Editing a nanobody against archaeal ThiS

The target is ThiS from a Thermoprotei archaeon, a small sulfur carrier protein of thiamine biosynthesis.

Target sequence: MPSLKVIHSYEIPPRIEVVEVKKGETLAEALYKMNIKYDAVIVAHEKEIVSDPKSFRIEKDTIIEILEILDGG

The binder is a nanobody (VHH), numbered sequentially along its chain and not by an antibody scheme.

Starting design: QVQLQESGGGLVQAGGSLRLSCAAAGRTDSIYLMGWFRQAPGKEREFVGTMRLSSGTTYYADSVKGRFIISRDNAKNTVYLQMNSLKPEDTAVYYCAALAELDDYPFTYIYWGQGTQVTVSS

A model of the two together, with the target as the first chain:
């Protein structure tokens, strides 16, 4: 089972959380299990913004950064 | 640090065009990605598009592909959002964003402008 390392970069100091995920699980599903709504956060992967976490499939050990928590506007 | 200032918002009729600008100041050498988000009343802030500054490569949300174009002026540390074929559903506050990695700190920071209002009337 691949691991997902989630870096909470918006926290001071940044907080790192590691979870195991099912191969092919989407980032949106993984975040939901962590009580994070995918549409309430800005997420980066390999220095790019993940525009659609519902379409981001986790196939291998993956590192993502949560850059910002949106407060719903 | 990094400061961002948007400009160019306003009122435009459906089918019209508008060009937004975002000028970056401060530690601009640490910025590797710039882009645009928008937020309509009562909705979450929504991704619009980004440009990787090293290559000029762009990426867009499906809702704006083919209508919006991100470009840059290398000499001015400025990115632009050209919005064509505007629709009432494009009405929102548009925010510029910059992703930067500071020296010796291996985490990404996101910086925001103050936002500029775009209103598309039917």

The site on the target spans strands and loops. The strands present the hydrophobic I7, I42, I63 and L67 and the acidic E65 and E68. One loop region runs from S9 to P14, and another carries K47, E48, I49 and S51.

In the starting design, the binder's framework residues F37, F47 and W112 cover the target's I42, I49 and S51, and W112 also hydrogen bonds to E68. The binder's CDR1 and CDR2 face the K47 loop, while its CDR3 reaches from there across L67 and E65 to I7 and P14.

All structures and changes in binding described here are computed, and none is measured in the lab. Every edit is to the binder, and each trial is compared with the running best, which at first is the starting design.

Trial 1. Following L99I and F107L, both in CDR3, the complex with the target is predicted to be less stable. The binder's L99 originally rests against the target's I49 and L67, and its F107 against I7 and P14. Both replacements stay hydrophobic, but one moves a branch toward the backbone and the other gives up a ring. The variant has no reliably placed pose, so neither edit can be singled out. Both are dropped.

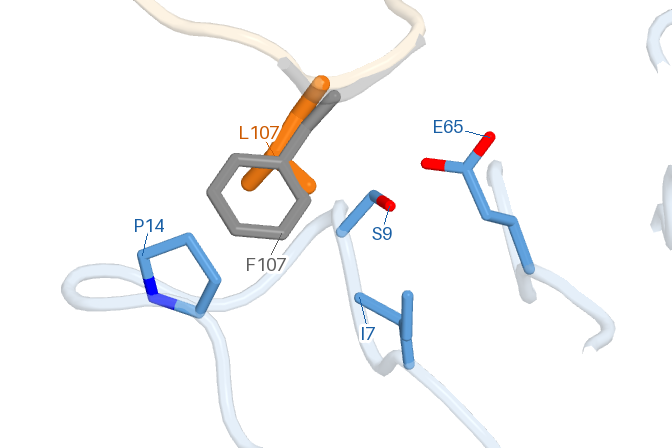
F107L near the target's I7, S9, P14 and E65, with the old side chain in gray, the new one in orange and target residues in blue. These views use one predicted model apiece and draw its polar contacts as dashes; the text follows the consensus of the predictions, so the two can differ.

Trial 2. In the Y105M and T108H variant, the binder's predicted hold on the target is much weaker. In CDR3, Y105 starts out against the target's P14, while T108 hydrogen bonds to E65 through both side chain and backbone and leans on L67. Histidine may be too bulky to replace that small hydroxyl side chain, but the variant's pose is uncertain and the methionine could also contribute. Neither edit is kept.

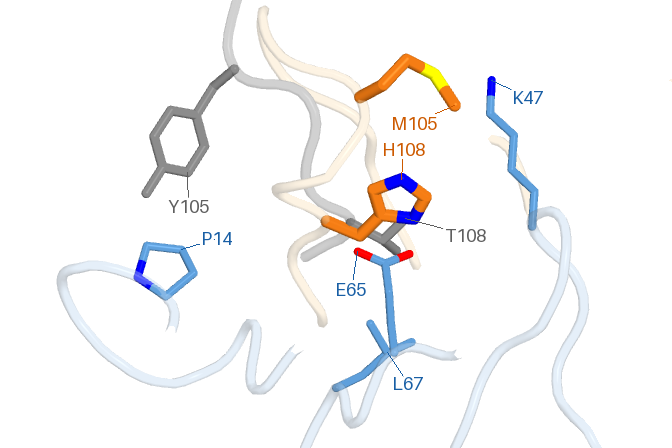
T108H and Y105M with the target's P14, K47, E65 and L67.

Trial 3. With L99G, predicted binding deteriorates sharply versus the running best. Glycine removes the side chain that spans the target's I49 and L67, and the model no longer settles on a convincing complex. This lone edit suggests that the hydrophobic patch needs filling, although the extra flexibility of glycine may also unsettle CDR3. L99 stays.

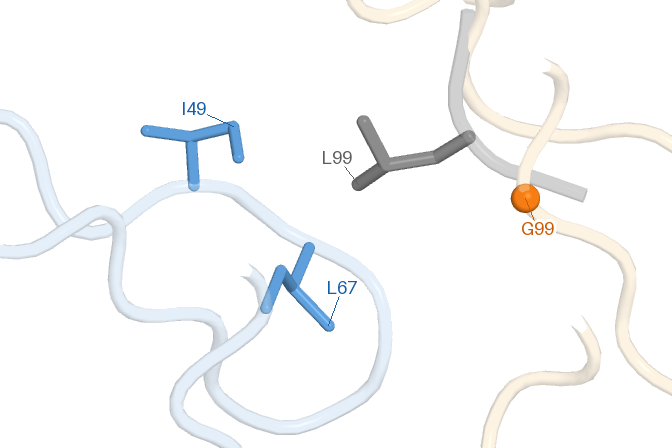
L99G beside the target's I49 and L67.

Trial 4. If the binder is edited by T108R, it is expected to bind the target far less strongly. Arginine might seem a natural partner for the target's acidic E65, but it is much longer than the threonine that bonds there, and the target's positive K47 lies nearby. No dependable pose emerges, so crowding and repulsion remain only possibilities. The edit is dropped.

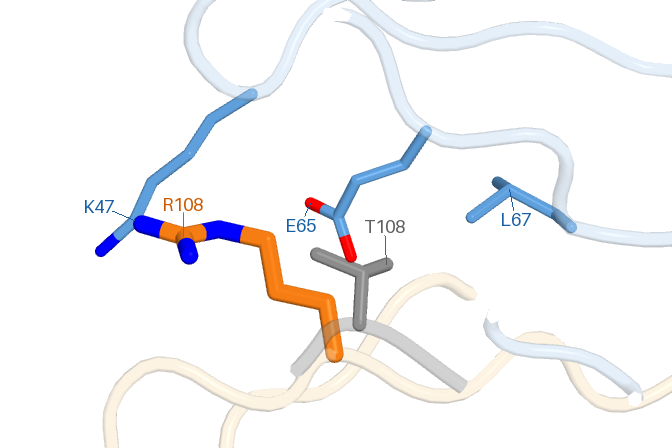
T108R, laid onto the earlier design's pose, with the target's K47, E65 and L67.

Trial 5. With Y32S in CDR1, the binder is predicted to bind about as well as before. Tyrosine lies against the target's K47, whereas serine makes no lasting contact, and the binder's neighboring L33 shifts from the target's I49 to E48. The tyrosine's contact thus appears dispensable, or else the shift makes up for it. The running best is unchanged.

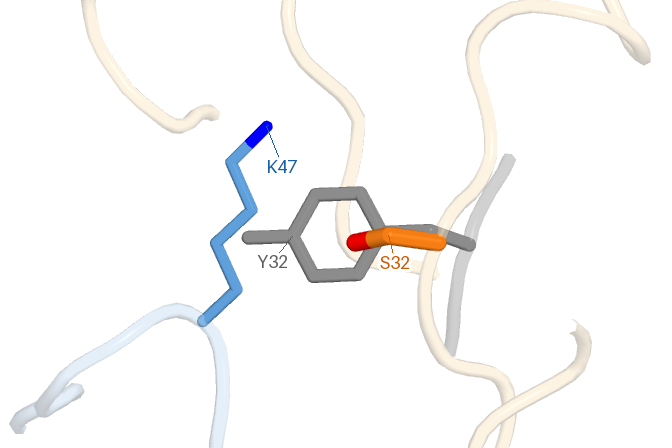
Y32S next to the target's K47.

Trial 6. Following Y32F, the modelled complex is more stable. Phenylalanine lies against the target's K47 just as tyrosine does, so the contacts do not explain the gain. A ring can cover the hydrocarbon stretch of a lysine, and perhaps does so more favorably here without a hydroxyl to accommodate. Y32F enters the running best.

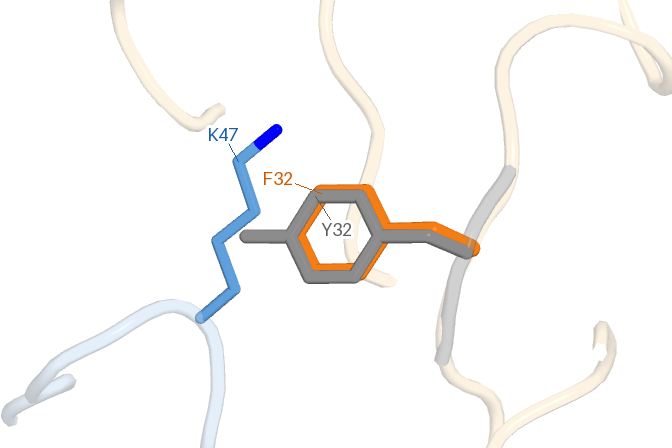
Y32F alongside the target's K47.

Trial 7. In the variant with L99V, D103E and F107L, all in CDR3, the predicted hold on the target is much weaker. The shorter V99 only grazes the target's I49 and L67, and the binder's F37 also loses I49. L107 still meets I7 and P14, and position 103 has no stable contact with either acid. Thinner packing around I49 is a plausible cause and agrees with trial 3, though the edits are not separated. All are discarded.

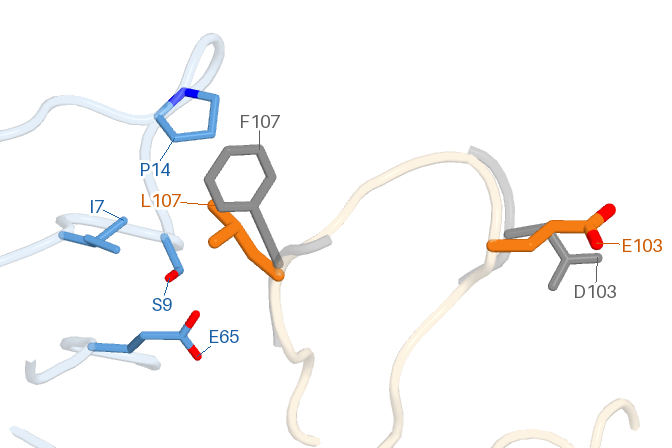
F107L and D103E with the target's I7, S9, P14 and E65.

Trial 8. With P106D and Y109R in CDR3, predicted binding improves over the running best. Neither original residue holds a steady contact with the target. Now D106 brushes the target's K47, an opposite charge, and R109 just reaches S9, Y10 and I12. These contacts are too light to explain much, and removing the proline may also let the loop settle differently. The gain belongs to the pair, and both are carried forward.

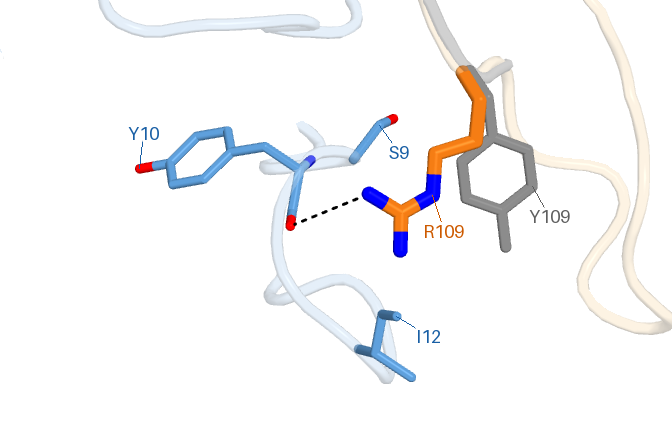
Y109R near the target's S9, Y10 and I12.

Trial 9. If T108R is made in this new running best, the binder is again expected to bind far less strongly. Here T108 hydrogen bonds to the target's K47 as well as E65. Arginine forms a salt bridge with E65, but gives up the threonine's hydrogen bonds and sets a positive charge beside K47. Although the binder's R45 gains contact with L70, its F37 and L99 lose I49 and its W112 loses the bond to E68. The salt bridge apparently cannot pay for this wider disruption, and T108 stays.

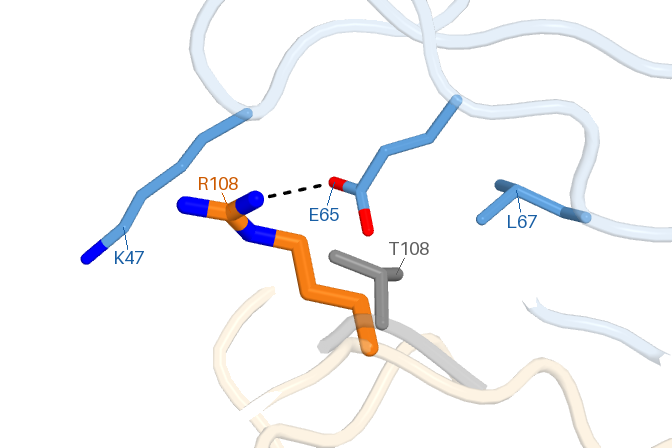
T108R among the target's K47, E65 and L67.

Trial 10. With L102I, Y105T and T108S in CDR3, the binder is predicted to bind better. Serine keeps the hydrogen bonds to the target's K47 and E65 while giving up threonine's contact with L67, which suggests that the hydroxyl matters more than the methyl. I102 newly grazes S9. Position 105 has no steady contact in either design, and the binder's E101 loses its salt bridge with K47. No single edit can claim the gain, and all three join the running best.

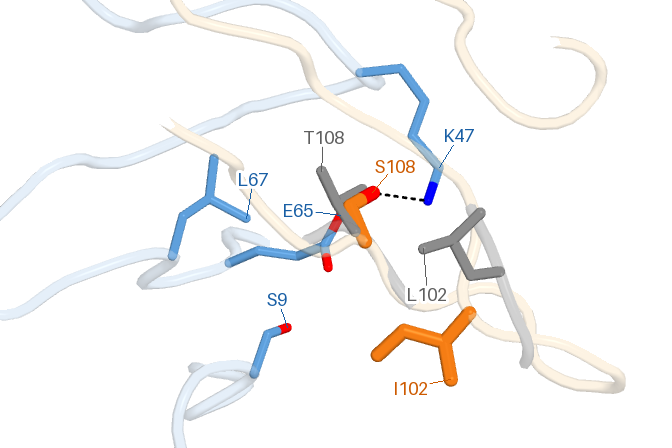
T108S and L102I with the target's S9, K47, E65 and L67.

Trial 11. Following L33F in CDR1, the complex is predicted to be much less stable. The leucine only skims the target's K47, E48 and I49, which might suggest room for something larger. With phenylalanine, however, the binder cannot be placed with confidence. The position may need leucine's particular shape, either to fit this loop or to support the binder's own fold. L33 is retained.

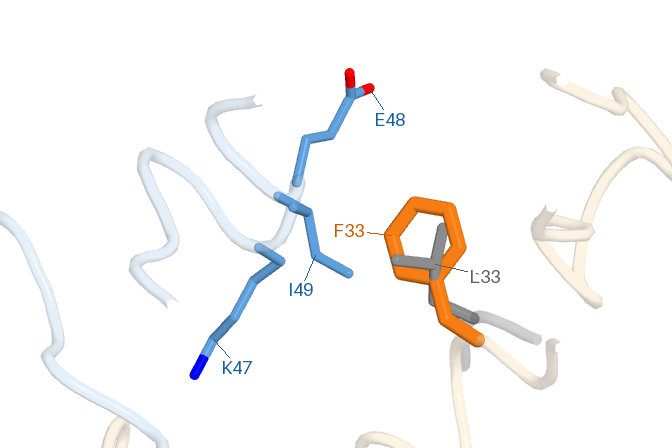
L33F facing the target's K47, E48 and I49.

Trial 12. In the L99F and I110L variant, the computed hold on the target is much weaker. Within CDR3, F99 still meets the target's I49 and L67, and L110 keeps the isoleucine's contact with L67 while adding E68. The binder's Y59 also gains packing against S51. These contacts do not account for the loss, though larger or differently branched side chains may fit poorly around L67 even while touching it. Both edits are dropped.

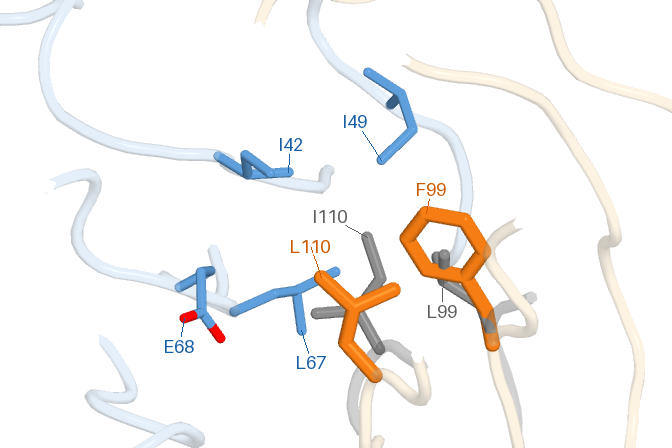
L99F and I110L with the target's I42, I49, L67 and E68.

Trial 13. With F32Y, R52G and D106Q, predicted binding deteriorates versus the running best. Y32 still lies on the target's K47, but glycine in CDR2 removes R52's salt bridge with E48 and its hydrogen bond to the K47 backbone. Q106 loses the backbone bond that D106 now makes to K47 and only brushes E65. The binder's Y59 and S108 lose their bonds to S51 and K47, respectively, while its E101 regains K47 and its L33 packs against I49. A thinner polar network is a likely cause, though the edits cannot be weighed separately. None is kept.

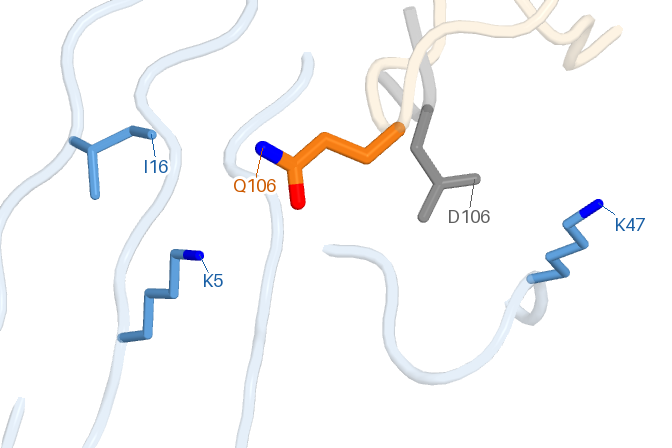
D106Q with the target's K5, I16 and K47.

Trial 14. If the binder is edited by F32Y and L33I, it is expected to bind far less strongly. Y32 keeps the contact with the target's K47, and I33 settles against E48 in place of leucine's light touch along K47, E48 and I49. The first edit undoes the gain of trial 6, and the second may misfit a position that already responds poorly to phenylalanine. Their shares of the loss are unknown, and both are discarded.

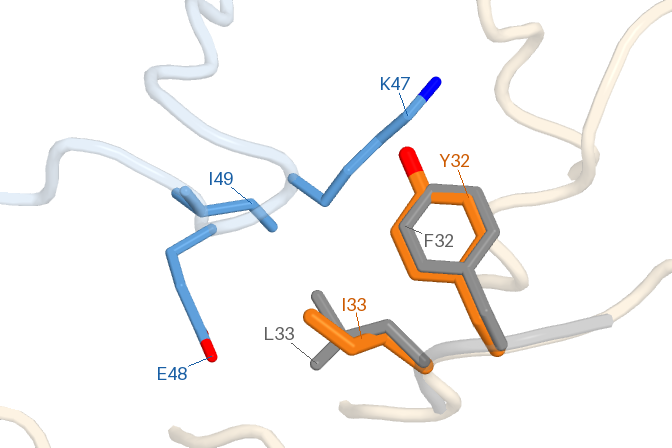
L33I and F32Y beside the target's K47, E48 and I49.

Trial 15. With S108N in place, the binder is predicted to bind worse. Asparagine preserves the hydrogen bonds to the target's K47 and E65 and presses more closely on E65. The binder's D106 loses its backbone bond to K47, while E101 recovers its salt bridge there. The larger amide seems to disturb its surroundings, so hydrogen bonding alone may not be enough at this position. S108 stays.

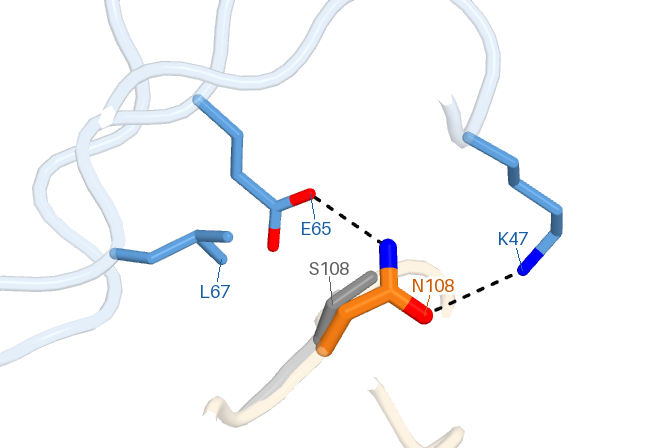
S108N with the target's K47, E65 and L67.

Trial 16. Following D106Q and F107N, the modelled complex is less stable. Q106 keeps the backbone hydrogen bond to the target's K47, which needs no particular side chain, but lacks aspartate's negative charge. N107 retains P14 and loses phenylalanine's contact with I7. A small polar amide is probably a poor cover for that hydrophobic surface, although the lost charge may matter too. Neither edit is carried forward.

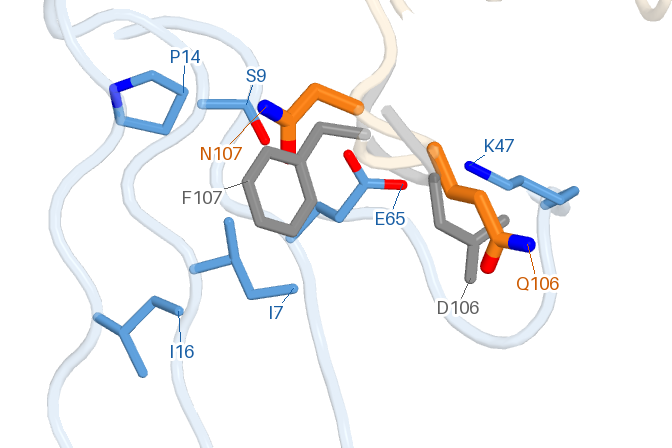
F107N and D106Q with the target's I7, S9, P14, I16, K47 and E65.

Trial 17. In the F107W variant, the binder's predicted hold on the target is stronger. Tryptophan keeps the contacts with the target's I7 and P14 and extends to I63 and E65. Its broader ring system likely buries surface that phenylalanine leaves open, which fits the poorer showing of the variants containing leucine or asparagine here. F107W joins the running best.

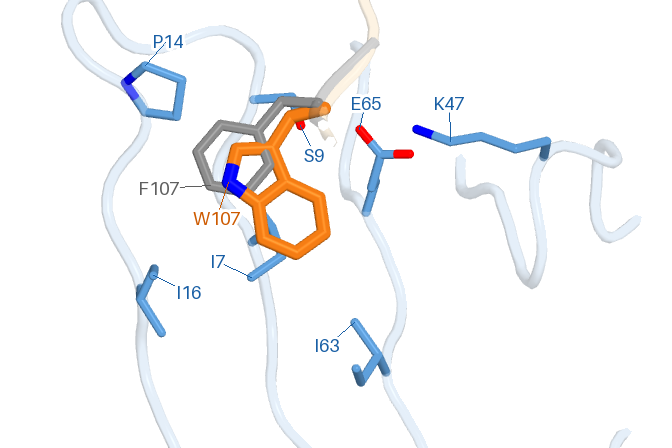
F107W among the target's I7, S9, P14, I16, K47, I63 and E65.

Trial 18. With R52E, I102V and S108D, predicted binding falls far below the running best. E52 replaces a salt bridge to the target's E48 with a like charge and loses the bond to the K47 backbone. D108 forms a salt bridge with K47 but sits against the negative E65, and V102 loses isoleucine's faint contact with S9 and P14. The binder's E101 regains K47, but D106 loses its bond there and W107 loses I63 and E65. Repulsion plausibly drives the loss, though no edit is isolated. All are dropped.

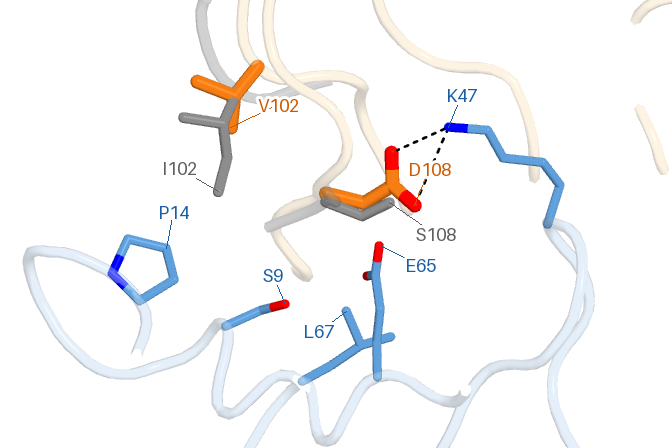
S108D and I102V with the target's S9, P14, K47, E65 and L67.

Trial 19. If the binder is edited by R109E, it is expected to bind far less strongly. In the running best, R109 hydrogen bonds to the backbone of the target's S9 and Y10. Glutamate is shorter, cannot donate such bonds and makes no lasting contact, and the target's nearby E11 may repel it. The binder's W107 also slides from I63 and E65 toward I16. This suggests that arginine both anchors the loop and helps position the tryptophan, and R109 stays.

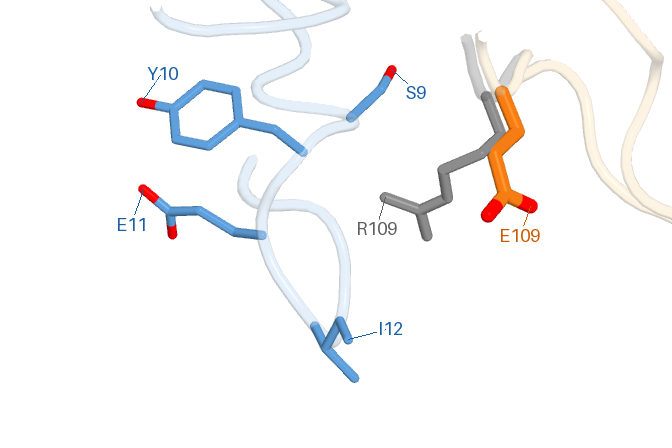
R109E near the target's S9, Y10, E11 and I12.

The overall best design is the one from trial 17, carrying Y32F, L102I, Y105T, P106D, F107W, T108S and Y109R. Its interface is modelled with confidence, and it is predicted to bind far better than the starting design.

Final design: QVQLQESGGGLVQAGGSLRLSCAAAGRTDSIFLMGWFRQAPGKEREFVGTMRLSSGTTYYADSVKGRFIISRDNAKNTVYLQMNSLKPEDTAVYYCAALAEIDDTDWSRIYWGQGTQVTVSS

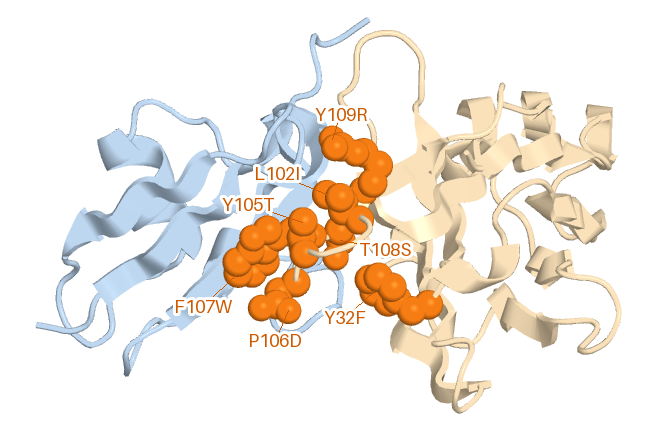
The whole final complex, with the target in pale blue, the binder in pale orange and the side chains that differ from the start as orange spheres.

The predictions favor a binder that covers this target's hydrophobic surface with well-fitted side chains. Leucine at binder position 99 spans the target's I49 and L67, and every variant with a smaller, larger or rebranched residue there fares worse, though only glycine is tried alone. The binder's I110 adds cover on L67, and its F37, F47 and W112, which are never edited, lie over I42 and I49. Position 107 favors a large aromatic, with tryptophan reaching I7, P14, I63 and E65. In CDR1, phenylalanine is preferred at 32, against the target's K47, and leucine is best left at 33.

Around this core, the predictions favor precise polar contacts. Binder position 108 calls for a small, neutral hydroxyl side chain that can bond to both K47 and E65 of the target, helped by a backbone bond to K47 from the binder's D106. Arginine at 109 holds the target's S9 and Y10 backbone, and arginine at 52 pairs with E48 and the K47 backbone, although the evidence for 52 comes only from combined edits. The changes to avoid are bulk or charge of either sign at 108, acids at 52 or 109, and small side chains at 99 or 107.